# Substitutions in a nanobody designed against FliT

The target was the flagellar protein FliT from Alcaligenaceae.

Target sequence: MNTSVLGHYETIARISHRMLDEAQAKRWDQVLSLGEQYRQAVEVLRNQGVLSDNDREARRALISGILDDDARIRALIFPELERLGTLIGDLRHQRNVLQSYCKQSGHP

Starting nanobody, numbered sequentially along the chain: EVQLVESGGGLVQPGGSLRLSCAASGRIDRTYDMGWYRQAPGKGRELVAGISTIFGLTGYADSVKGRFTISRDNAKNTLYLQMNSLRPEDTAVYYCAFGTGVDDFGDPEDMDYWGQGTLVTVSS

In silico complex, binder last:
């Protein structure tokens, strides 16, 4: 049985599901940490030189779950990136206004 | 409902280079496996190079490793095969194939959509 090959897909699926859970909880530091674990698990798979195997049906089921998790994670990440971009813009504007005010208040 | 059109084949001298292109159209959003296969006269189709989009897996036949490079342009929905240091034994009809499987590009029987093929002839 090729359980070691299927085991790599099971590991990736577990990591992706945990990433979804943490993204839903807005724990972005955990999403980033799990993303690195995901990348490392994929790299292990790449180093195995994986081709087709006898566990095709089980592998396809795991990958289907991984793809669903990925779509949901992306749907949560994109609005957060937009929000952070807006927030950074607002903070920069606010700083510029305050600095301008302080320069104008120099009465001598 | 995927349509594949290969181009870039031709006659080339030993040691030369060619770049094959495969333009894909239709319902390609669920075709995760992509590959180049070749068929020499009297032989079956064999994998030359494959790529899977889910995990970025690539595979090459031993006979082409270091000489051929598979790549894709996602924006243009185009798959490429850069063939360098060509040899007479690379002479074949080259086929582009897309599959709905994932990480299943090693066996041509697992691919779902095929192009018409483009002939590559390596001869002086």
């Amino acid at each position: 049985m090729n359980t070691s090959v299927l085991g790599h897909y099971e590991t990736i699926a577990r990591i992706s599901h945990r990433m979804l859970d943490e993204a839903q909880a807005k724990r972005w530091d955990q999403v980033l940490s799990l993303g690195e674990q995901y990348r490392q698990a994929v790299e292990v798979l790449r180093n195995q030189g994986v081709l087709s195997d006898n566990d095709r049906e089980a592998r396809r089921a795991l990958i289907s779950g991984i793809l669903d998790d990925d779509a949901r994670i992306r749907a949560l990440i994109f609005p957060e990136l937009e929000r952070l971009g807006t927030l950074i813009g607002d903070l920069r504007h606010q700083r510029n206004v305050l600095q301008s005010y302080c320069k104008q208040s120099g009465h001598p | 409902e995927v349509q594949l059109v290969e181009s870039g084949g031709g006659l080339v001298q030993p040691g030369g280079s060619l770049r094959l292109s495969c333009a894909a159209s239709g319902r390609i959003d669920r075709t995760y496996d992509m590959g180049w296969y070749r068929q020499a006269p009297g032989k079956g189709r064999e994998l030359v190079a494959g790529i899977s989009t889910i995990f970025g897996l690539t595979g090459y036949a031993d006979s082409v490793k270091g000489r051929f490079t598979i790549s894709r342009d996602n924006a243009k929905n185009t798959l490429y095969l850069q063939m360098n240091s060509l040899r007479p034994e690379d002479t074949a009809v080259y086929y582009c194939a897309f599959g709905t499987g994932v990480d299943d590009f090693g066996d041509p029987e697992d691919m779902d959509y095929w192009g018409q093929g483009t002939l590559v002839t390596v001869s002086s």

All structures and outcomes here come from a prediction model rather than from measurement, so real binding may differ.

## Trial 1: p.Ile54Phe/p.Phe55Pro

Both substitutions fell in the nanobody's CDR2 loop. Ile54 rested on the target's Leu67, while Phe55 lay against Tyr9, Ile12, Val42 and Leu45 and made a backbone hydrogen bond to Arg46.

Predicted affinity was lower, and the variant had no reliable placement on FliT. Proline offers little to cover a broad hydrophobic patch and constrains the backbone, though extra bulk at 54 may also have mattered. The starting design remained the parent sequence.

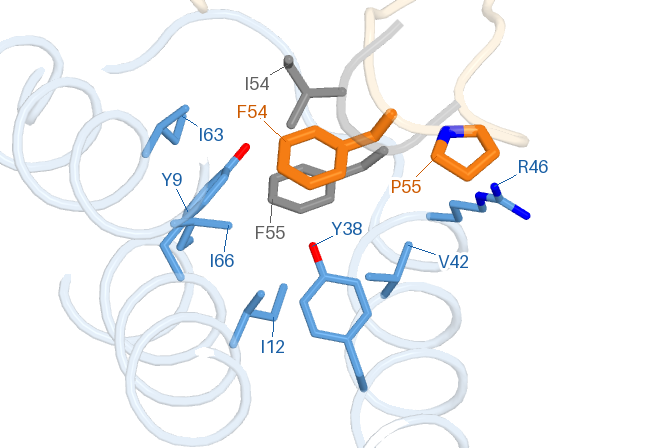
Close-up of p.Ile54Phe/p.Phe55Pro overlaid on the parent's pose near FliT's Tyr9, Val42 and Ile63, with old side chains gray, new ones orange and target residues blue. Only one of the repeated predictions is pictured each time, with dashes for its possible hydrogen bonds; some don't hold up in repeat predictions, and the text doesn't count them.

## Trial 2: p.Gly106Tyr

Gly106, in the binder's CDR3, had no lasting contact with the target.

The variant was a better predicted binder and became the parent sequence. Tyr106 settled against FliT's Leu51 and Ser52 and hydrogen-bonded to their backbone. Engaging this target loop with both a ring and a polar group probably outweighed the loss of the binder's Ile54 contact with Leu67.

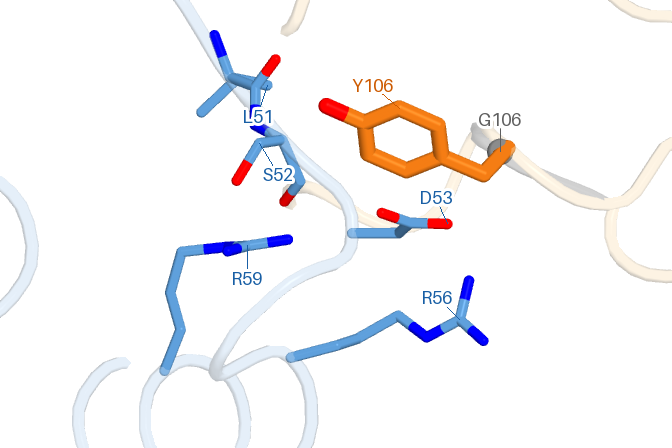
p.Gly106Tyr beside FliT's Leu51, Ser52 and Asp53, with the old binder overlaid on the new pose.

## Trial 3: p.Asp103Glu/p.Asp107Glu

Two CDR3 acids each grew by one carbon. Asp103 hydrogen-bonded to the target's Tyr9 and touched Ile63, whereas Asp107 had no persistent partner.

The predicted effect was positive, and both substitutions were kept. Glu103 retained those contacts, added packing against Tyr9, Leu51 and Arg59, and formed a salt bridge with Arg59. The binder's Ile54 and Leu57 also gained contacts, while Tyr106 stopped packing on Leu51. Glu107 remained unengaged, so the longer reach at 103 is the likelier explanation, although it was not isolated.

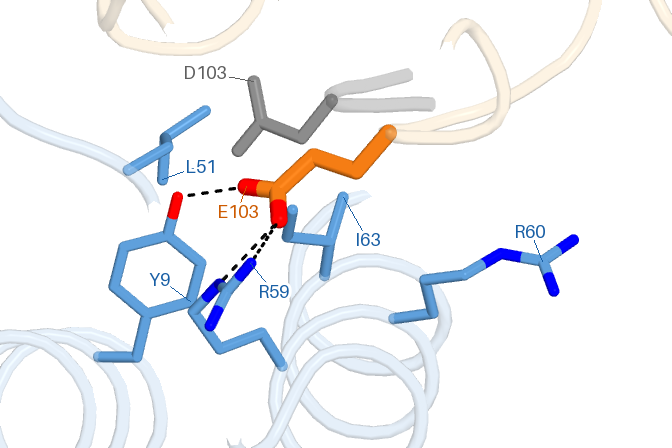
p.Asp103Glu among the target's Tyr9, Leu51, Arg59 and Ile63.

## Trial 4: p.Leu57Phe/p.Thr58Met

In CDR2, Leu57 nestled against FliT's Tyr9, Leu45, Gly49 and Leu51. Thr58 hydrogen-bonded to the backbone of Gly49 and shared a backbone-to-backbone bond with Leu51.

This was expected to be a much weaker binder, with no dependable pose, and was dropped. A rigid ring may have crowded the site at 57, and methionine lacks threonine's hydrogen-bonding hydroxyl.

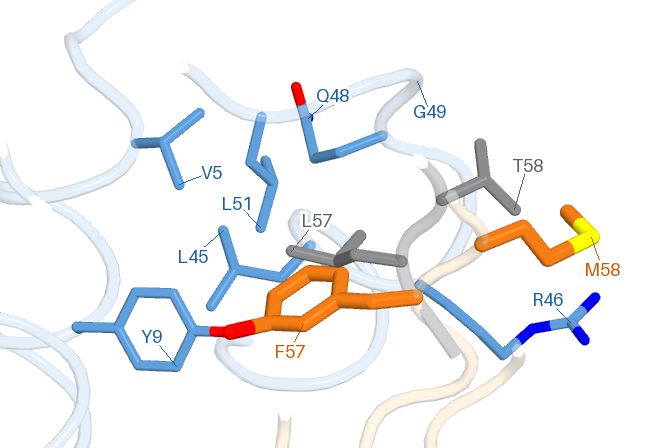
p.Leu57Phe/p.Thr58Met near FliT's Leu45, Gly49 and Leu51.

## Trial 5: p.Glu103Leu/p.Tyr106Phe

The binder's Glu103 linked the target's Tyr9 and Arg59. Tyr106 lay along FliT's Ser52, Asp53 and Arg56, hydrogen-bonding to the Ser52 backbone.

Predicted affinity was far lower and the binding mode became uncertain, so the parent sequence stayed. Both substitutions stripped away polar groups, suggesting that hydrophobic bulk alone was not enough at one or both positions.

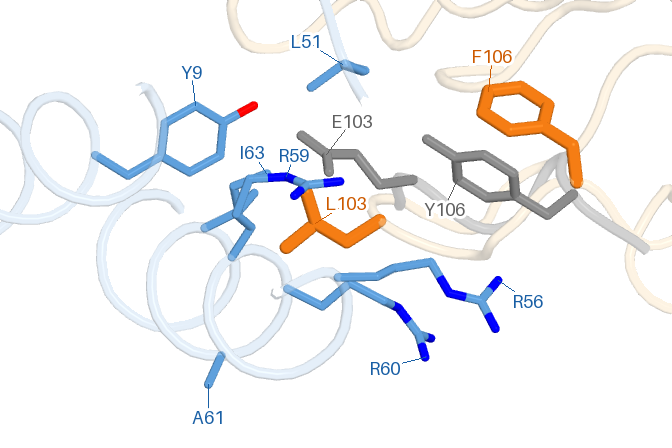
p.Glu103Leu/p.Tyr106Phe overlaid on the parent's pose by the target's Tyr9, Leu51 and Arg59.

## Trial 6: p.Leu57Met/p.Glu103Asp

Leu57 in CDR2 covered FliT's Tyr9, Leu45, Gly49 and Leu51, while Glu103 in CDR3 held its hydrogen bond to Tyr9 and salt bridge to Arg59.

The pair was computed to be strongly unfavorable and was discarded. No convincing complex emerged. Aspartate may have been too short to serve both partners, but earlier designs had docked with Asp103, so length alone does not explain so large a drop.

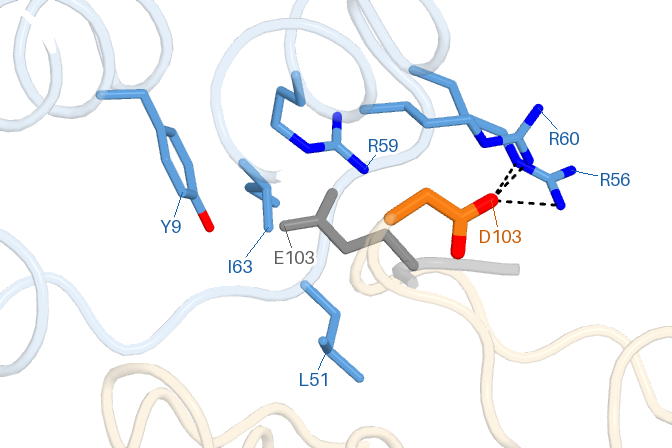
p.Glu103Asp beside FliT's Tyr9, Arg59 and Ile63.

## Trial 7: p.Ser52Gly/p.Glu103Gln

The nanobody's own Ser52, in CDR2, only grazed the target's Leu51. Glu103 was still paired with FliT's Tyr9 and Arg59.

The result was a much poorer predicted binder that lacked a settled pose and was not kept. Glutamine matches glutamate's length but cannot form a salt bridge, which hints that charge mattered. Glycine could also have loosened CDR2.

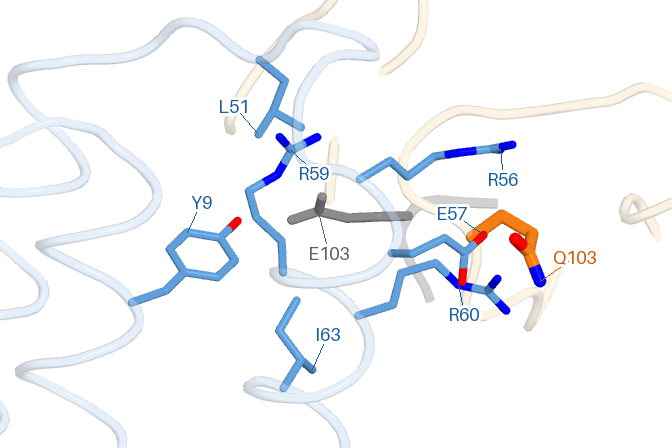
p.Glu103Gln overlaid on the parent's pose near the target's Tyr9, Arg59 and Arg60.

## Trial 8: p.Val102Tyr/p.Glu103Ser

In CDR3, Val102 touched FliT's Ile63 and made a backbone hydrogen bond to Arg60. Its neighbor Glu103 bridged the target's Tyr9 and Arg59.

The predicted effect was strongly negative, leaving the parent sequence unchanged. The model could not place the variant with confidence. Serine has neither glutamate's reach nor its charge, and tyrosine may have been too large against the target helix.

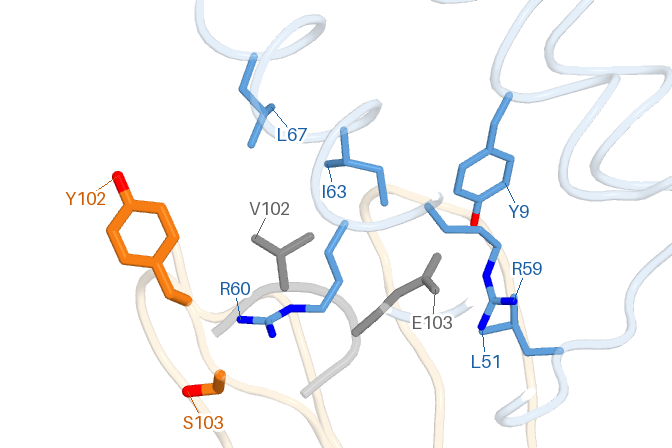
p.Val102Tyr/p.Glu103Ser overlaid on the parent's pose by FliT's Tyr9, Arg59 and Ile63.

## Trial 9: p.Leu57Met/p.Val102Leu

Leu57 in CDR2 contacted the target's Tyr9, Leu45, Gly49 and Leu51. Val102 in CDR3 met Ile63 and, through a backbone bond, Arg60.

Predicted affinity was higher, and this became the parent sequence. Met57 touched only Leu45 and Leu51, but Leu102 spread across Arg60, Ile63 and Ser64. The binder's Glu103 and Tyr106 gained hydrogen bonds involving backbone, to Arg59 and Leu51 respectively. Against that, Ile54 left Leu67, Tyr106 left Arg56, and Glu107 approached the like-charged Asp53 of FliT.

Leucine's extra reach may have helped, though the two substitutions cannot be separated. Methionine's tolerance here also points toward Asp103 as the problem in trial 6.

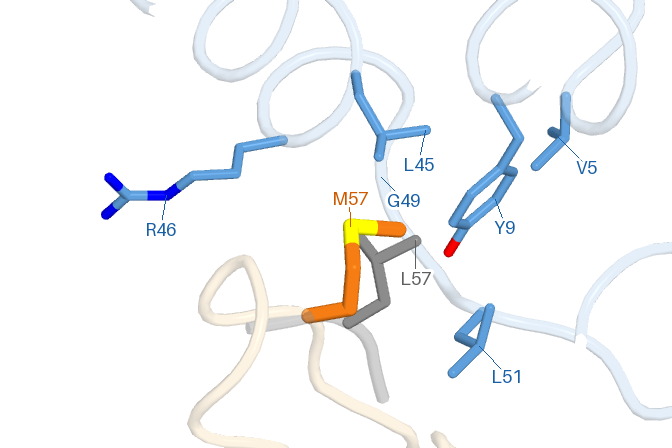
p.Leu57Met near the target's Leu45, Gly49 and Leu51.

## Trial 10: p.Tyr32Leu/p.Asp104Tyr

Tyr32, in CDR1, leaned on FliT's Leu67. Asp104, in CDR3, formed salt bridges with the target's Arg56 and Arg60.

The variant was expected to be a far weaker binder and was set aside, having no reliable pose. Removing an acid from between two arginines is a plausible cause, although losing the ring at 32 may have contributed.

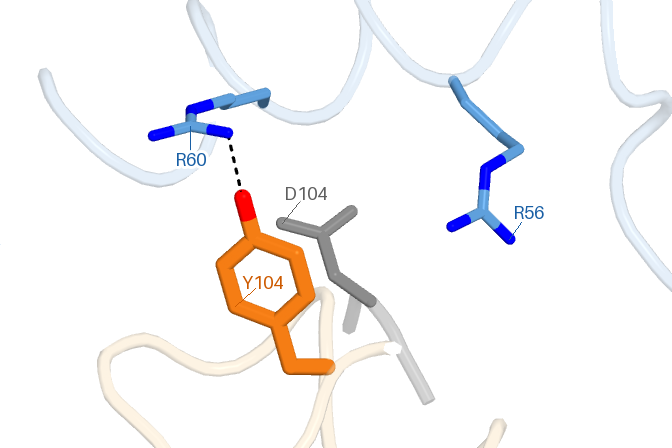
p.Asp104Tyr beside FliT's Arg56 and Arg60.

## Trial 11: p.Phe55Trp/p.Leu102Phe

Two hydrophobic binder residues were enlarged. Phe55 covered the target's Tyr9, Val42, Leu45 and Ile66, and Leu102 lay on Arg60, Ile63 and Ser64.

This was computed to be markedly unfavorable, so neither substitution was kept. Yet Trp55 preserved the old contacts and added Ile12 and a backbone hydrogen bond to Arg46, while Phe102 traded Arg60 for Leu67. The contacts do not explain the outcome, and show that touching more residues need not improve a prediction.

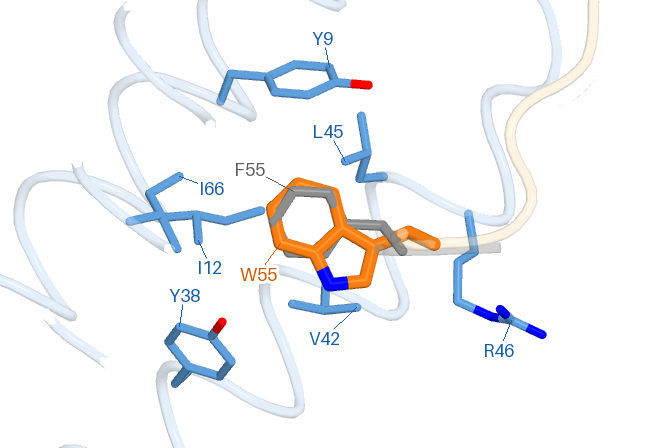
p.Phe55Trp among the target's Tyr9, Ile12, Val42, Leu45 and Ile66.

## Trial 12: p.Phe55Glu/p.Leu102Gly

The same binder positions changed again: Phe55, on FliT's patch around Val42 and Leu45, and Leu102, on the helix bearing Ile63.

Predicted affinity was much lower, no clear pose remained, and the parent sequence stood. Glutamate would bring a charge onto a largely nonpolar surface, while glycine leaves no side chain to meet Ile63.

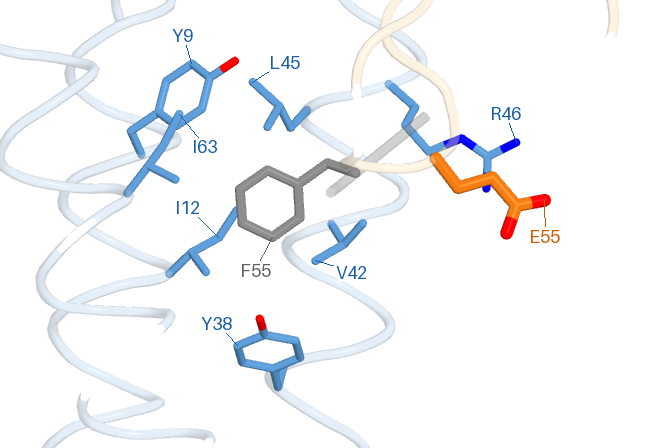
p.Phe55Glu overlaid on the parent's pose near FliT's Tyr9, Val42 and Leu45.

## Trial 13: p.Asp104Glu/p.Asp110Tyr

Both CDR3 aspartates formed salt bridges with the target's Arg56, and Asp104 also paired with Arg60.

The variant was expected to be a stronger binder and became the parent sequence. Glu104 kept both salt bridges and now packed along the two arginines. Tyr110 gave up its charge but lay on Arg56 and Asp53, hydrogen-bonding to the latter.

The binder's Tyr106 gained hydrogen bonds to Asp53 and Arg59, and Met57 reached Gly49. Meanwhile, Thr58 lost its backbone bond to Leu51, and Leu102 kept only Ile63. One acid apparently sufficed for these arginines, with tyrosine perhaps better suited to the mixed charges nearby.

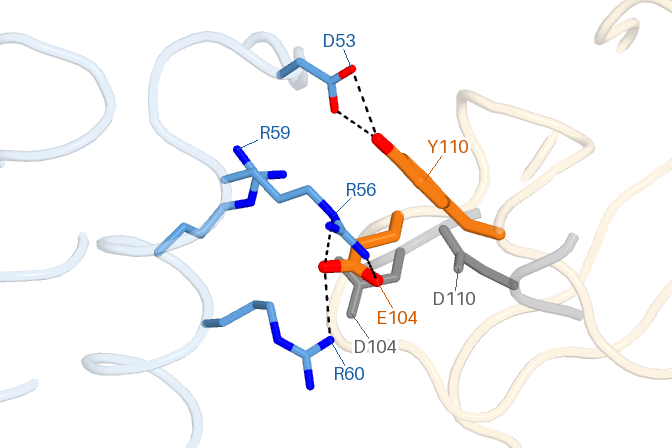
p.Asp104Glu/p.Asp110Tyr with the target's Asp53, Arg56 and Arg60.

## Trial 14: p.Gly101Leu

Gly101, in the binder's CDR3, just brushed FliT's Arg60.

This single substitution gave a far poorer predicted binder, with no trustworthy placement, and was dropped. There may have been no room for leucine, or the loop may have needed a backbone shape that glycine adopts most easily.

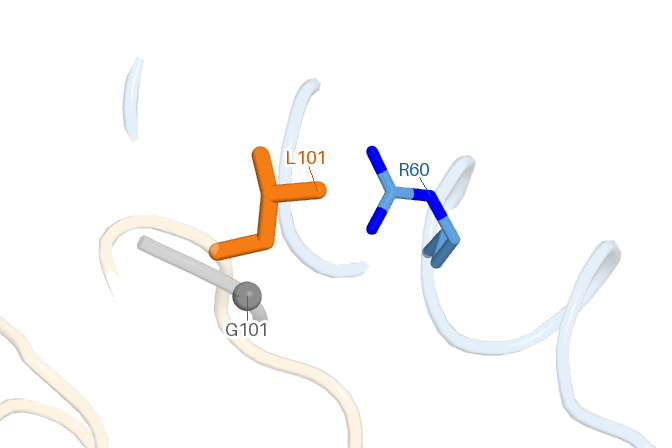
p.Gly101Leu overlaid on the parent's pose next to FliT's Arg60.

## Trial 15: p.Leu102Met/p.Phe105Thr

Within CDR3, Leu102 rested on the target's Ile63 and Phe105 on Leu51.

The predicted effect was sharply negative, the pose became uncertain, and the parent sequence was retained. Methionine is a fairly conservative replacement, so losing the ring at 105 seems the likelier cause, though neither was tested alone.

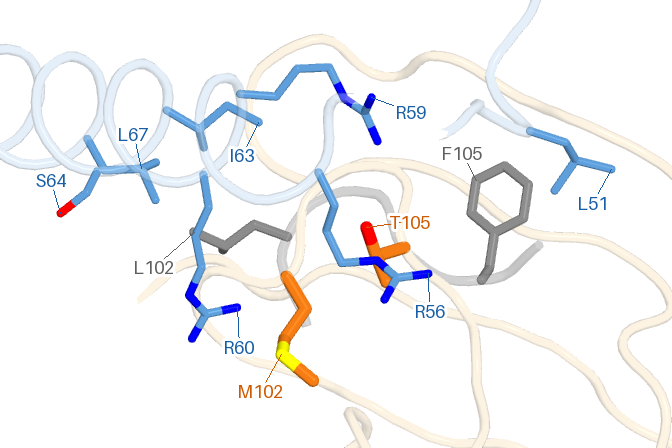
p.Leu102Met/p.Phe105Thr near the target's Leu51, Arg60 and Ile63.

## Trial 16: p.Phe55Leu/p.Tyr106Asn

The binder's Phe55 spanned FliT's Tyr9, Ile12, Val42, Leu45 and Ile66, with a backbone bond to Arg46. Tyr106 lay along target residues Leu51 to Asp53 and hydrogen-bonded to Asp53 and Arg59.

Predicted affinity was far lower, and the pair was not kept. Leu55 reached only Tyr9, Ile12 and Val42, and Asn106 only hydrogen-bonded to the Leu51 backbone. The binder's Leu102 regained Ser64, but Tyr110 lost Asp53 and Glu107 drew near that like charge. The smaller side chains probably left both sites poorly covered.

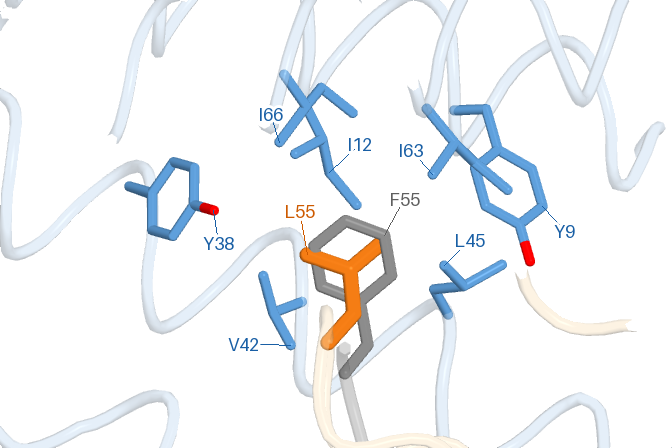
p.Phe55Leu among FliT's Tyr9, Ile12, Val42 and Leu45.

## Trial 17: p.Tyr32Pro/p.Tyr106Ile

Tyr32 in CDR1 touched the target's Leu67, while Tyr106 in CDR3 covered the Leu51 to Asp53 loop and bonded to Asp53 and Arg59.

The change was computed to be highly unfavorable and was discarded, with no dependable complex. Isoleucine cannot make tyrosine's side-chain hydrogen bonds, and proline may have distorted CDR1.

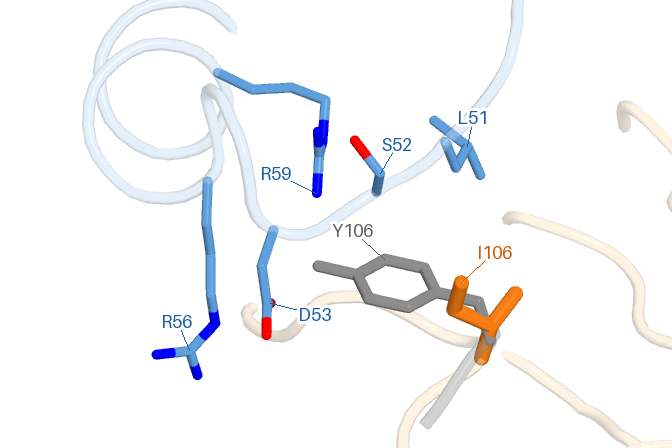
p.Tyr106Ile overlaid on the parent's pose by the target's Ser52, Asp53 and Arg59.

## The resulting design

The best design came from trial 13 and carried p.Leu57Met/p.Val102Leu/p.Asp103Glu/p.Asp104Glu/p.Gly106Tyr/p.Asp107Glu/p.Asp110Tyr. It was a far better predicted binder than the starting nanobody, with a confidently modelled interface.

Final sequence: EVQLVESGGGLVQPGGSLRLSCAASGRIDRTYDMGWYRQAPGKGRELVAGISTIFGMTGYADSVKGRFTISRDNAKNTLYLQMNSLRPEDTAVYYCAFGTGLEEFYEPEYMDYWGQGTLVTVSS

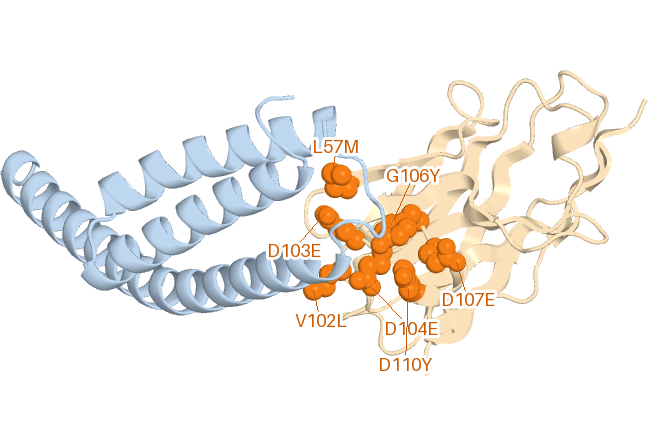
The whole final complex, with FliT pale blue, the nanobody pale orange and side chains that differ from the start as orange spheres.

## What FliT wants from a binder

The predictions favored hydrophobic cover from CDR2, with Phe55 on the target's Tyr9, Ile12, Val42, Leu45 and Ile66, and Met57 on Leu45, Gly49 and Leu51. Further packing came from the binder's Ile54 and Leu102 on Ile63, Phe105 on Leu51, and Tyr32 on Leu67.

In CDR3, they favored long acids and tyrosines. Glu103 reached FliT's Tyr9 and Arg59, and Glu104 paired with Arg56 and Arg60. Tyr106 and Tyr110 combined ring packing with hydrogen bonds around the target's Asp53.

The predictions argued against replacing the binder's Phe55, Glu103 or Tyr106, removing the acid at 104, or putting leucine in place of Gly101. Variants with aromatic rings at 57 or 102 also fared poorly. Only p.Gly106Tyr and p.Gly101Leu were tested alone, so the other preferences remain inferences from paired substitutions.